# Mutating a nanobody against 1,4-dihydroxy-2-naphthoyl-CoA hydrolase

The target was 1,4-dihydroxy-2-naphthoyl-CoA hydrolase from Oscillatoriales.

Target sequence: MTDLGYIYKRTIRFQDTDAAGVVYFANILAICHEAYEASLNQAGINLKSFFVNPDFAIPIVHASVDFRFPLFCGDQILIELNSEIINENSFKIQYEIGLDNSNQLIAEAITKHICINPKTRQRQPLPSAIIHWLEKA

Starting nanobody, numbered sequentially rather than by an antibody scheme: EVQLVESGGGLVQPGGSLTLSCAASGFIADFDALAWYRQAPGKKRELVAGVPRDRNTLYMDSVKGRFTISRDNAKNSVYLQMNSLRAEDTAVYYCAAIRNAKGILIYWGQGTLVTVSS

Structure prediction before any mutation:
């Protein structure tokens, strides 16, 4: 796992919570995707051209969340991204989620991504800008 | 129908110690986590310390080294040992039991007041 050197800071909002007042697990994945987007942007990757690209697409093919403690509206969280290249076509991101007043893990998420050609739908090598982003400490 | 009953709160001088206790009506071994939260006047409730099932304990930074959470499954109880108390530790302390089933369920105690004052 490579530490991407990026920490995403975020306050839990009312709209992130369910009727019980806690963050629903699918909303954690949405928040993690915000952190993924922010990390790409920090590395100089243009998000408009990345997500709407005629030459490649990098969909998520697996996602999981492990809660240790609930998150409530108003909680300030820090998300640290760690990456692993799986093969020439794919990678995973591990999201470590903690409260800003603690350096211990309260939740964890994983996304696995594959690079495909959007026209043929066949797997293809990761673009060099993405490999550079994944290998940057 | 899980009930949590806190005890051990009170008035203490700065630098003093208190032990908070939380007795459960159900088996605490059945929960995914046990925790102490606190709420000071005008502030949001915050996680102070937690003990997840089969995982390391968690503490907020400001209480690390001063507070110790522990559980006794045989006595169906969870404890918070608070040492070197400071004025900013003044709050209502709540015991919580957390179950990750078809959603996250949190059972709260009624709270016990801790006041740190000269």
């Amino acid at each position: 796992m490579t530490d991407l050197g990026y920490i995403y800071k975020r306050t839990i909002r009312f709209q992130d919570t369910d009727a019980a007042g806690v963050v629903y697990f699918a909303n954690i994945l949405a928040i993690c995707h915000e952190a993924y987007e922010a990390s790409l942007n920090q590395a100089g990757i243009n998000l408009k051209s990345f997500f709407v690209n005629p030459d490649f697409a990098i969909p998520i093919v697996h996602a999981s969340v492990d809660f240790r403690f609930p998150l409530f509206c108003g909680d300030q969280i820090l998300i640290e991204l760690n990456s692993e290249i799986i093969n020439e076509n794919s990678f995973k991101i591990q999201y470590e989620i903690g409260l800003d007043n603690s350096n211990q893990l309260i939740a964890e998420a994983i996304t696995k991504h594959i690079c495909i050609n959007p026209k043929t739908r066949q797997r293809q090598p990761l673009p060099s800008a993405i490999i550079h982003w994944l290998e940057k400490a | 129908e899980v009930q949590l009953v806190e005890s051990g709160g009170g008035l203490v001088q700065p630098g003093g110690s208190l032990t908070l206790s939380c007795a459960a009506s159900g088996f605490i071994a059945d929960f995914d986590a046990l925790a102490w939260y606190r709420q000071a006047p005008g502030k949001k409730r915050e996680l102070v310390a937690g003990v997840p099932r089969d995982r390391n304990t968690l503490y907020m930074d400001s209480v690390k080294g001063r507070f110790t959470i522990s559980r006794d499954n045989a006595k169906n109880s969870v404890y918070l040992q608070m040492n070197s108390l400071r004025a900013e530790d003044t709050a209502v302390y709540y015991c919580a039991a957390i179950r990750n089933a078809k959603g996250i369920l949190i059972y709260w105690g009624q709270g016990t007041l801790v006041t740190v004052s000269s």

All structures and binding outcomes here were predicted from modeled complexes, not measured.

## Variant 1: A33S

Replacing Ala33 in the binder's CDR1 with serine was predicted to be helpful. Alanine had packed against target Phe69. Serine kept that contact and added a hydrogen bond to the backbone of target Arg68. Elsewhere, binder Pro52 gained contact with Arg68, while binder Thr57 and Tyr59 lost backbone hydrogen bonds to target Gln104.

Loops often leave backbone groups available for hydrogen bonding, and the small hydroxyl probably took advantage of one without crowding Phe69. This variant became the template, the design on which further mutations were made.

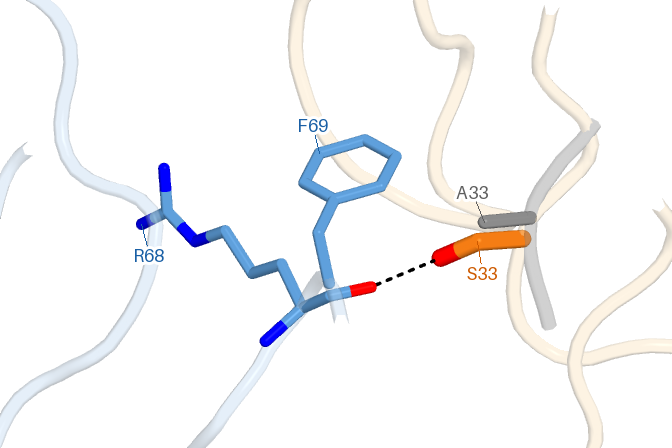
A33S beside target Arg68 and Phe69, with the old side chain in gray, the new one in orange and target residues in blue. Here and below, any dashes link polar atoms that lie close in one sampled model; only those that persist from model to model count as bonds in the text.

## Variant 2: I106M

Methionine in place of the binder's Ile106, in CDR3, was predicted to be harmful. Isoleucine had rested against target Pro70 and Phe72. The variant could not be placed with confidence, so its contacts were unknown. A compact, branched side chain may have suited this nonpolar patch better than a long, flexible one. The template kept isoleucine.

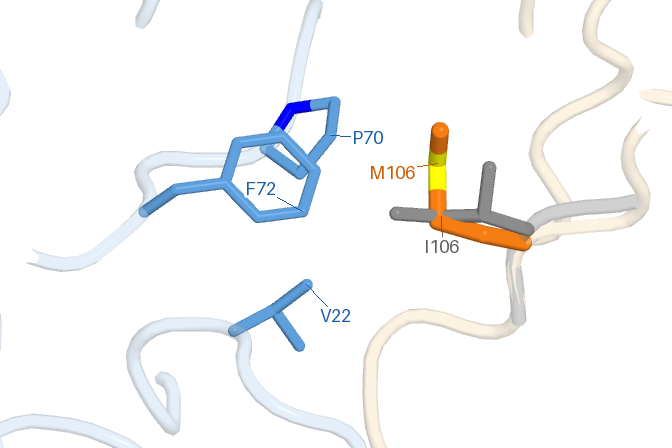
I106M with target Val22, Pro70 and Phe72.

## Variant 3: R55K

In CDR2, exchanging Arg55 for lysine was predicted to be harmless, with no clear gain. Arginine had formed a salt bridge with target Asp66 while lying against the similarly charged target Arg68. Lysine lost the bridge but stayed against Arg68, suggesting that the bridge contributed little. The mutation was not carried forward.

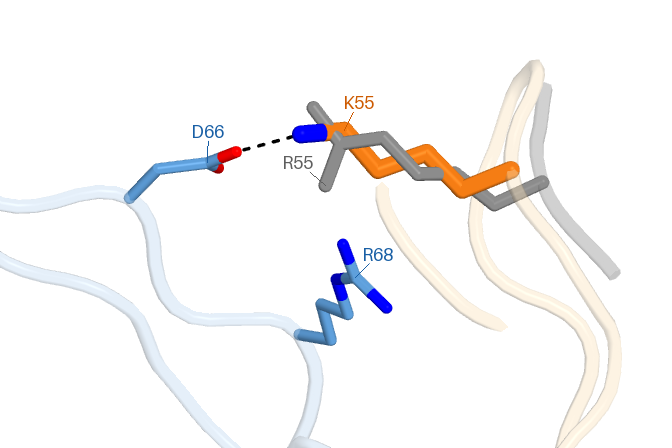
R55K with target Asp66 and Arg68.

## Variant 4: N100F

The prediction for changing CDR3 Asn100 to phenylalanine was a helpful one. Asparagine had touched target Phe67 and hydrogen-bonded to its backbone. Phenylalanine gave up that bond and packed across target Phe67, Arg68 and Phe69. Binder Thr57 also recovered its backbone bond to target Gln104, and binder Ile104 traded contact with target Pro70 for target Val22.

Broad packing by a ring on this aromatic stretch probably outweighed the lost polar contact. The template became A33S+N100F.

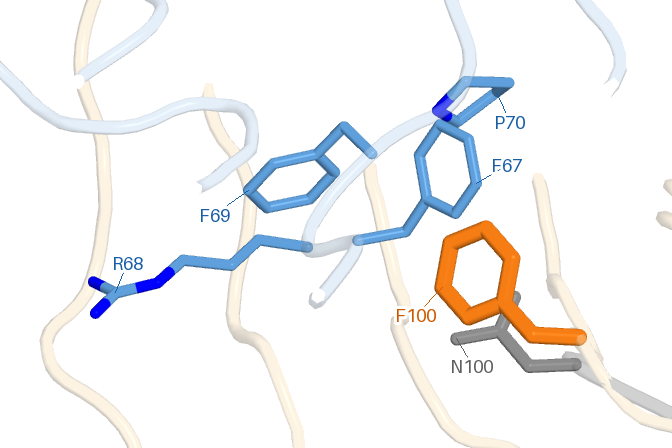
N100F with target Phe67, Arg68, Phe69 and Pro70.

## Variant 5: G50A

Giving Gly50 in CDR2 the methyl group of alanine was predicted to be very harmful. Glycine had only grazed target Phe69, and no reliable complex emerged with alanine. The lack of a side chain may have left room for the target's ring, or allowed a backbone shape that alanine disfavors. Gly50 stayed.

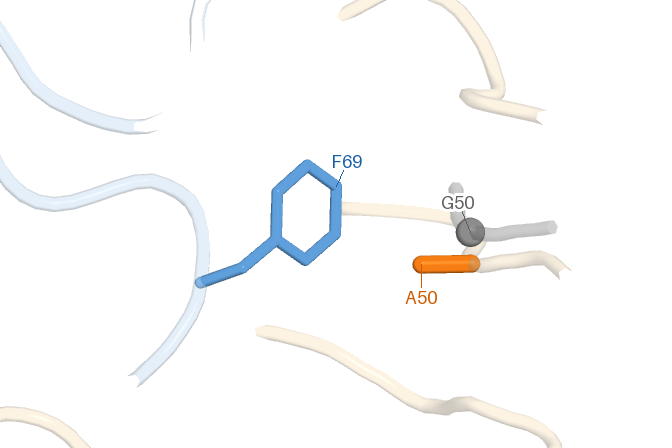
G50A with target Phe69.

## Variant 6: L58Y

Tyrosine was predicted to be a helpful replacement for Leu58 in CDR2. Leucine had contacted target Phe69 and Gln104. Tyrosine kept both and also reached Ser102 and Ile106 of the target. Nearby, binder Asp61 gained packing against target Ser102 and a hydrogen bond to the backbone of target Asn103.

The larger ring appeared to fill the space between Phe69 and the neighboring target loop more completely. The template advanced to A33S+L58Y+N100F.

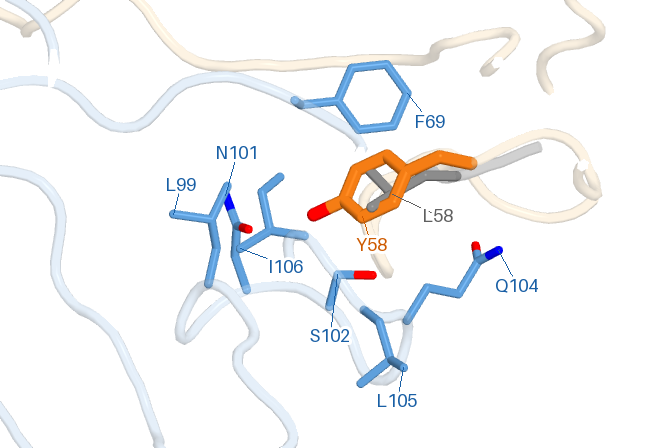
L58Y among target residues including Phe69, Ser102, Gln104 and Ile106.

## Variant 7: A35Y

A strongly harmful effect was predicted when CDR1 Ala35 became tyrosine. Alanine's methyl group had sat against target Phe69, whereas the variant gave no trustworthy binding arrangement. Where such a short side chain already reached the target, there was probably no room for an aromatic ring. The template was unchanged.

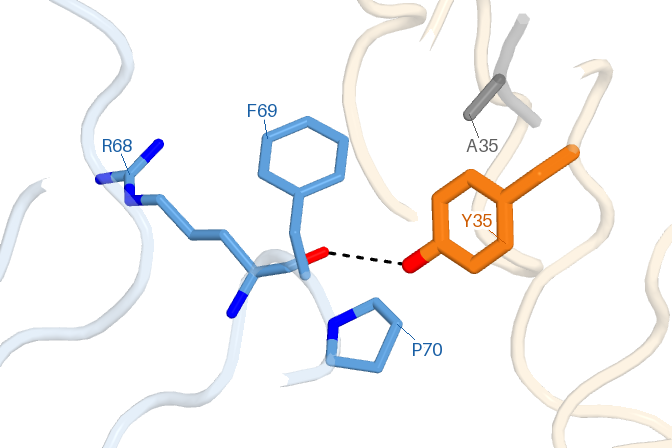
A35Y with target Arg68, Phe69 and Pro70.

## Variant 8: Y58N

Swapping the template's Tyr58 for asparagine was predicted to be harmful. Asparagine still touched target Phe69 and Gln104, and it formed hydrogen bonds to Gln104 and the backbone of target Leu105. Binder Leu47 also gained packing and a backbone bond with Gln104. However, position 58 no longer reached target Ser102 or Ile106. Backbone bonds present in the template were lost too, from binder Thr57 to Gln104 and from binder Tyr59 to Ser102 and Gln104.

The new hydrogen bonds apparently did not repay the loss of ring packing and backbone pairing. Tyr58 was retained.

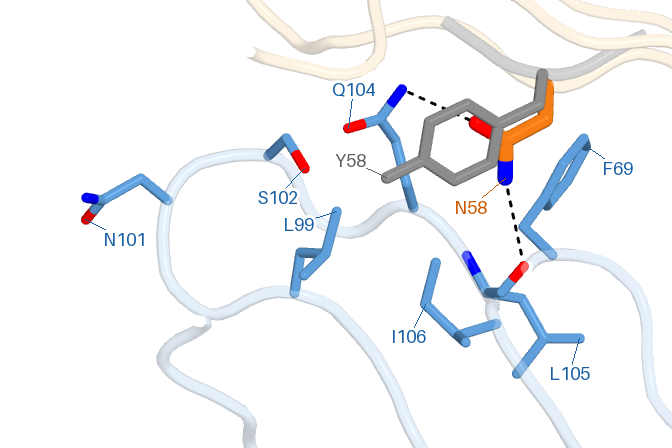
Y58N among target residues including Phe69, Ser102, Gln104, Leu105 and Ile106.

## Variant 9: Y59H

Histidine at the next CDR2 position, Tyr59, was predicted to be neutral. Both residues bonded to target Ser102 and Gln104 through their backbone, which likely explained why the side chain could change. Binder Tyr58 lost contact with target Ile106 at no evident cost. The template kept Tyr59.

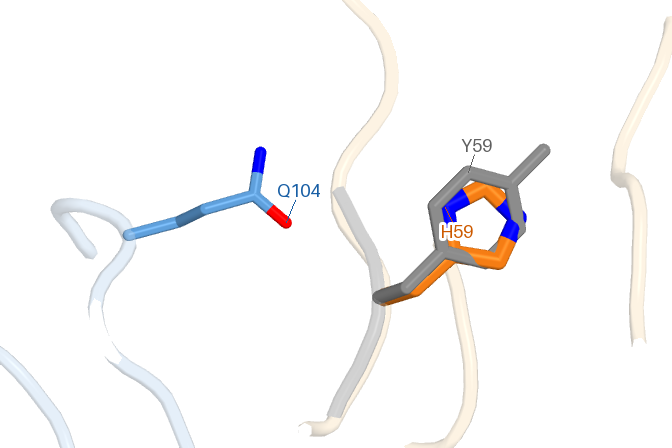
Y59H with target Gln104.

## Variant 10: R55D

Reversing the charge of binder Arg55 with aspartate was predicted to be harmless. The salt bridge to target Asp66 and the contact with target Arg68 disappeared, and aspartate found no lasting partner. Binder Pro52 also lost its contact with Arg68. Relief from repulsion between the two arginines may have offset these losses, or the position may simply have mattered little. The template stood.

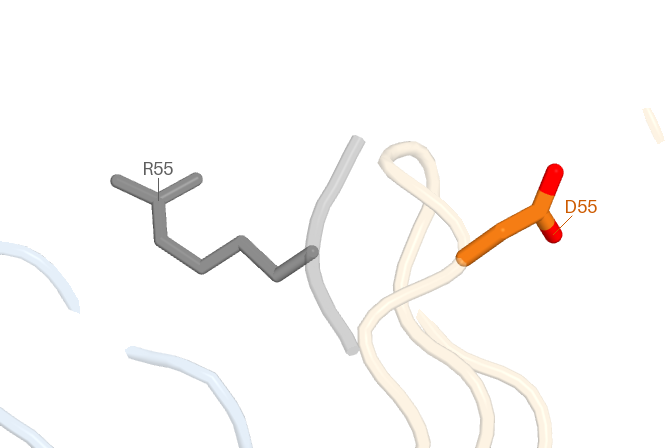
R55D, with the old binder laid onto the new pose and no target residue close enough to draw.

## Variant 11: R55G

Removing the Arg55 side chain altogether was also harmless in the prediction. Glycine made no consistent contact with target Asp66, Arg68 or any other target residue. Elsewhere, binder Ile104 picked up target Phe67, and binder Tyr58 lost target Ile106. The result suggested that arginine's interactions added up to little net benefit. Glycine offered no advantage and was not adopted.

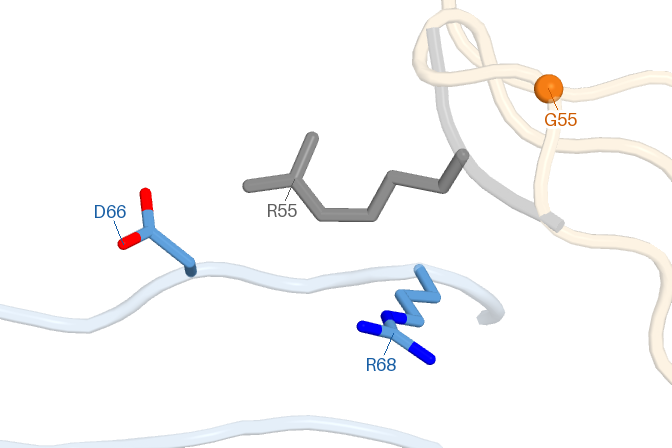
R55G with target Asp66 and Arg68.

## Variant 12: T57N

Changing CDR2 Thr57 to asparagine was predicted to be neither helpful nor harmful. The backbone hydrogen bond to target Gln104 survived, as might be expected of a contact that did not use the binder's side chain. Binder Ile104 gained contact with target Phe67, while binder Pro52 lost contact with target Arg68. Thr57 remained in the template.

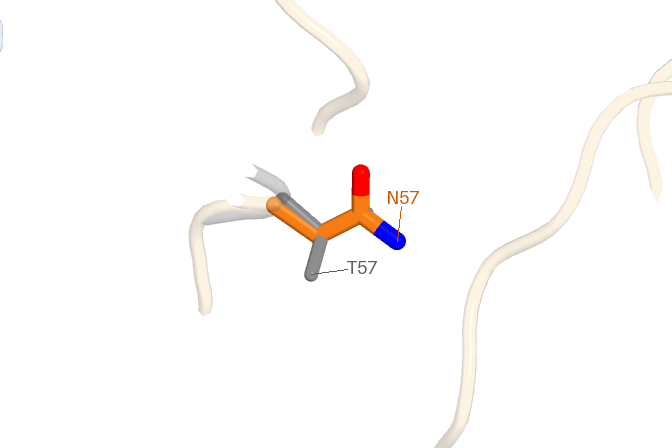
T57N, with no target residue near enough to be shown.

## Variant 13: T57H

A neutral outcome was likewise predicted for histidine in place of Thr57. The backbone bond to target Gln104 again held, and binder Pro52 again lost target Arg68. With threonine, asparagine and histidine faring alike, this position seemed to contribute mainly through its main chain. The mutation was not kept.

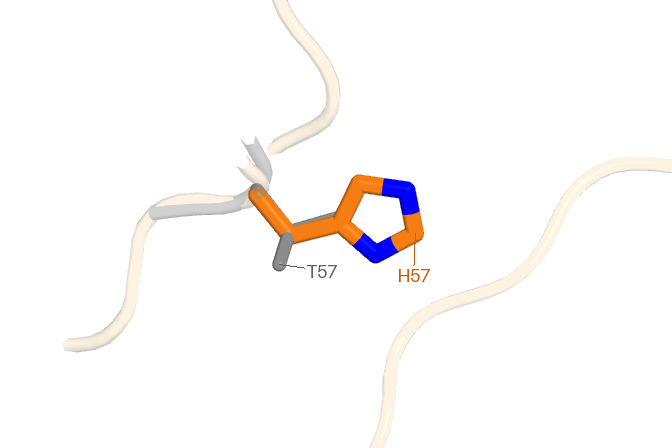
T57H, with no target residue within drawing range.

## Variant 14: R55I

Isoleucine was predicted to be a harmless substitute for binder Arg55. It preserved packing against target Arg68 while removing both the like-charge pairing and the salt bridge to target Asp66. Positive, negative, nonpolar and absent side chains had all fared similarly here, so the site appeared largely indifferent to chemistry. The template kept arginine.

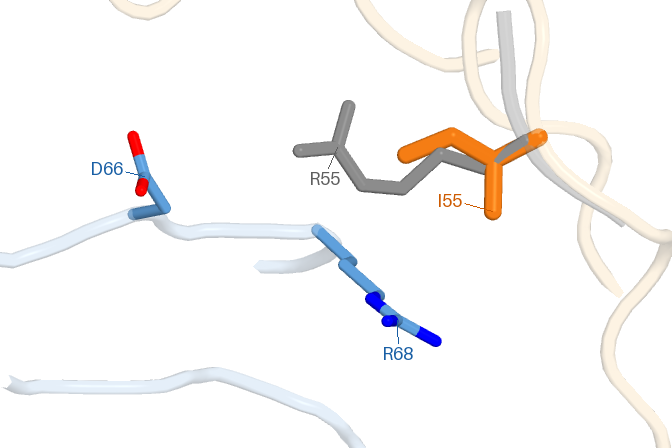
R55I with target Asp66 and Arg68.

## Variant 15: G50T

Putting threonine at Gly50 in CDR2 was predicted to be severely harmful. Glycine had lain at the edge of contact with target Phe69, and the variant yielded no dependable model to inspect. Because nonpolar alanine and polar threonine both fared badly, limited space or backbone geometry was a likelier cause than polarity. The mutation was discarded.

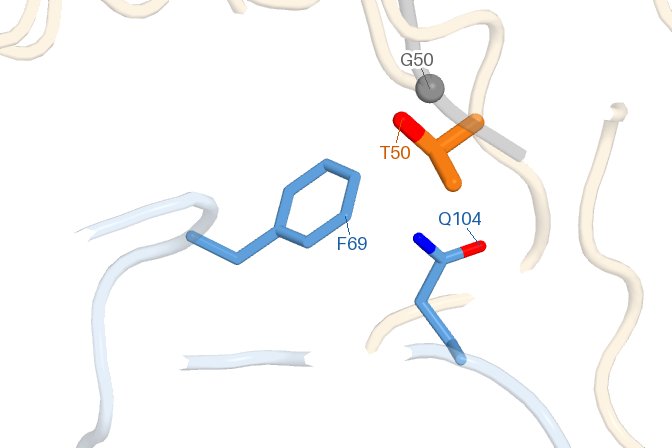
G50T with target Phe69 and Gln104.

## The final design: A33S+L58Y+N100F

The best design was variant 6, carrying A33S+L58Y+N100F. Together these mutations were predicted to be very helpful relative to the starting nanobody, although confidence in the modeled interface was only moderate.

Final sequence: EVQLVESGGGLVQPGGSLTLSCAASGFIADFDSLAWYRQAPGKKRELVAGVPRDRNTYYMDSVKGRFTISRDNAKNSVYLQMNSLRAEDTAVYYCAAIRFAKGILIYWGQGTLVTVSS

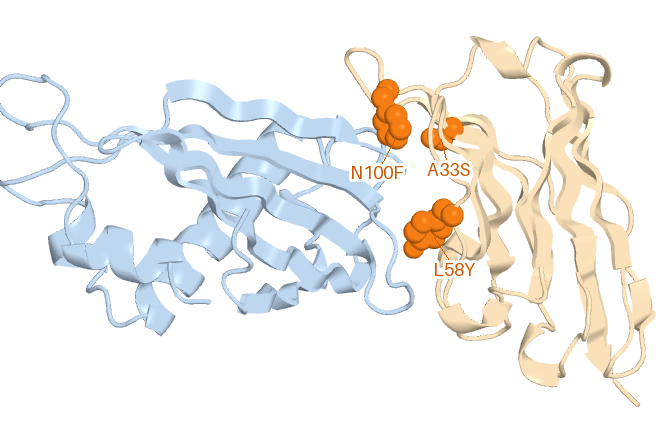
The whole final complex, with the target in pale blue, the binder in pale orange and side chains that differ from the start as orange spheres.

## What this target wanted from a binder

The modeled interface centered on target Phe69, which was surrounded by binder Ser33, Ala35, Leu47, Pro52, Tyr58 and Phe100. The predictions favored aromatic side chains at binder positions 58 and 100, where a ring could touch Phe69 and extend over the adjacent surface. At position 33 they favored a small hydroxyl-bearing residue able to bond to the backbone of target Arg68.

Target Pro70 and Phe72 offered an adjoining nonpolar patch, covered by binder Tyr37, Ile98, Phe100, Ile106 and Trp108. Here, branched isoleucine was preferred to methionine at binder position 106. Along the target loop from Asn101 to Gln104, binder residues 57, 59 and 61 supplied backbone hydrogen bonds, and the side chains tried at 57 and 59 were interchangeable. Position 55 was similarly permissive despite its salt bridge. Another salt bridge, from binder Lys44 to target Asp75, went untested.

Above all, the predictions favored keeping glycine at binder position 50 and a small residue at 35, both close to target Phe69. They argued against adding bulk at those sites, and against trading the ring at 58 for a short polar side chain, even one that made new hydrogen bonds.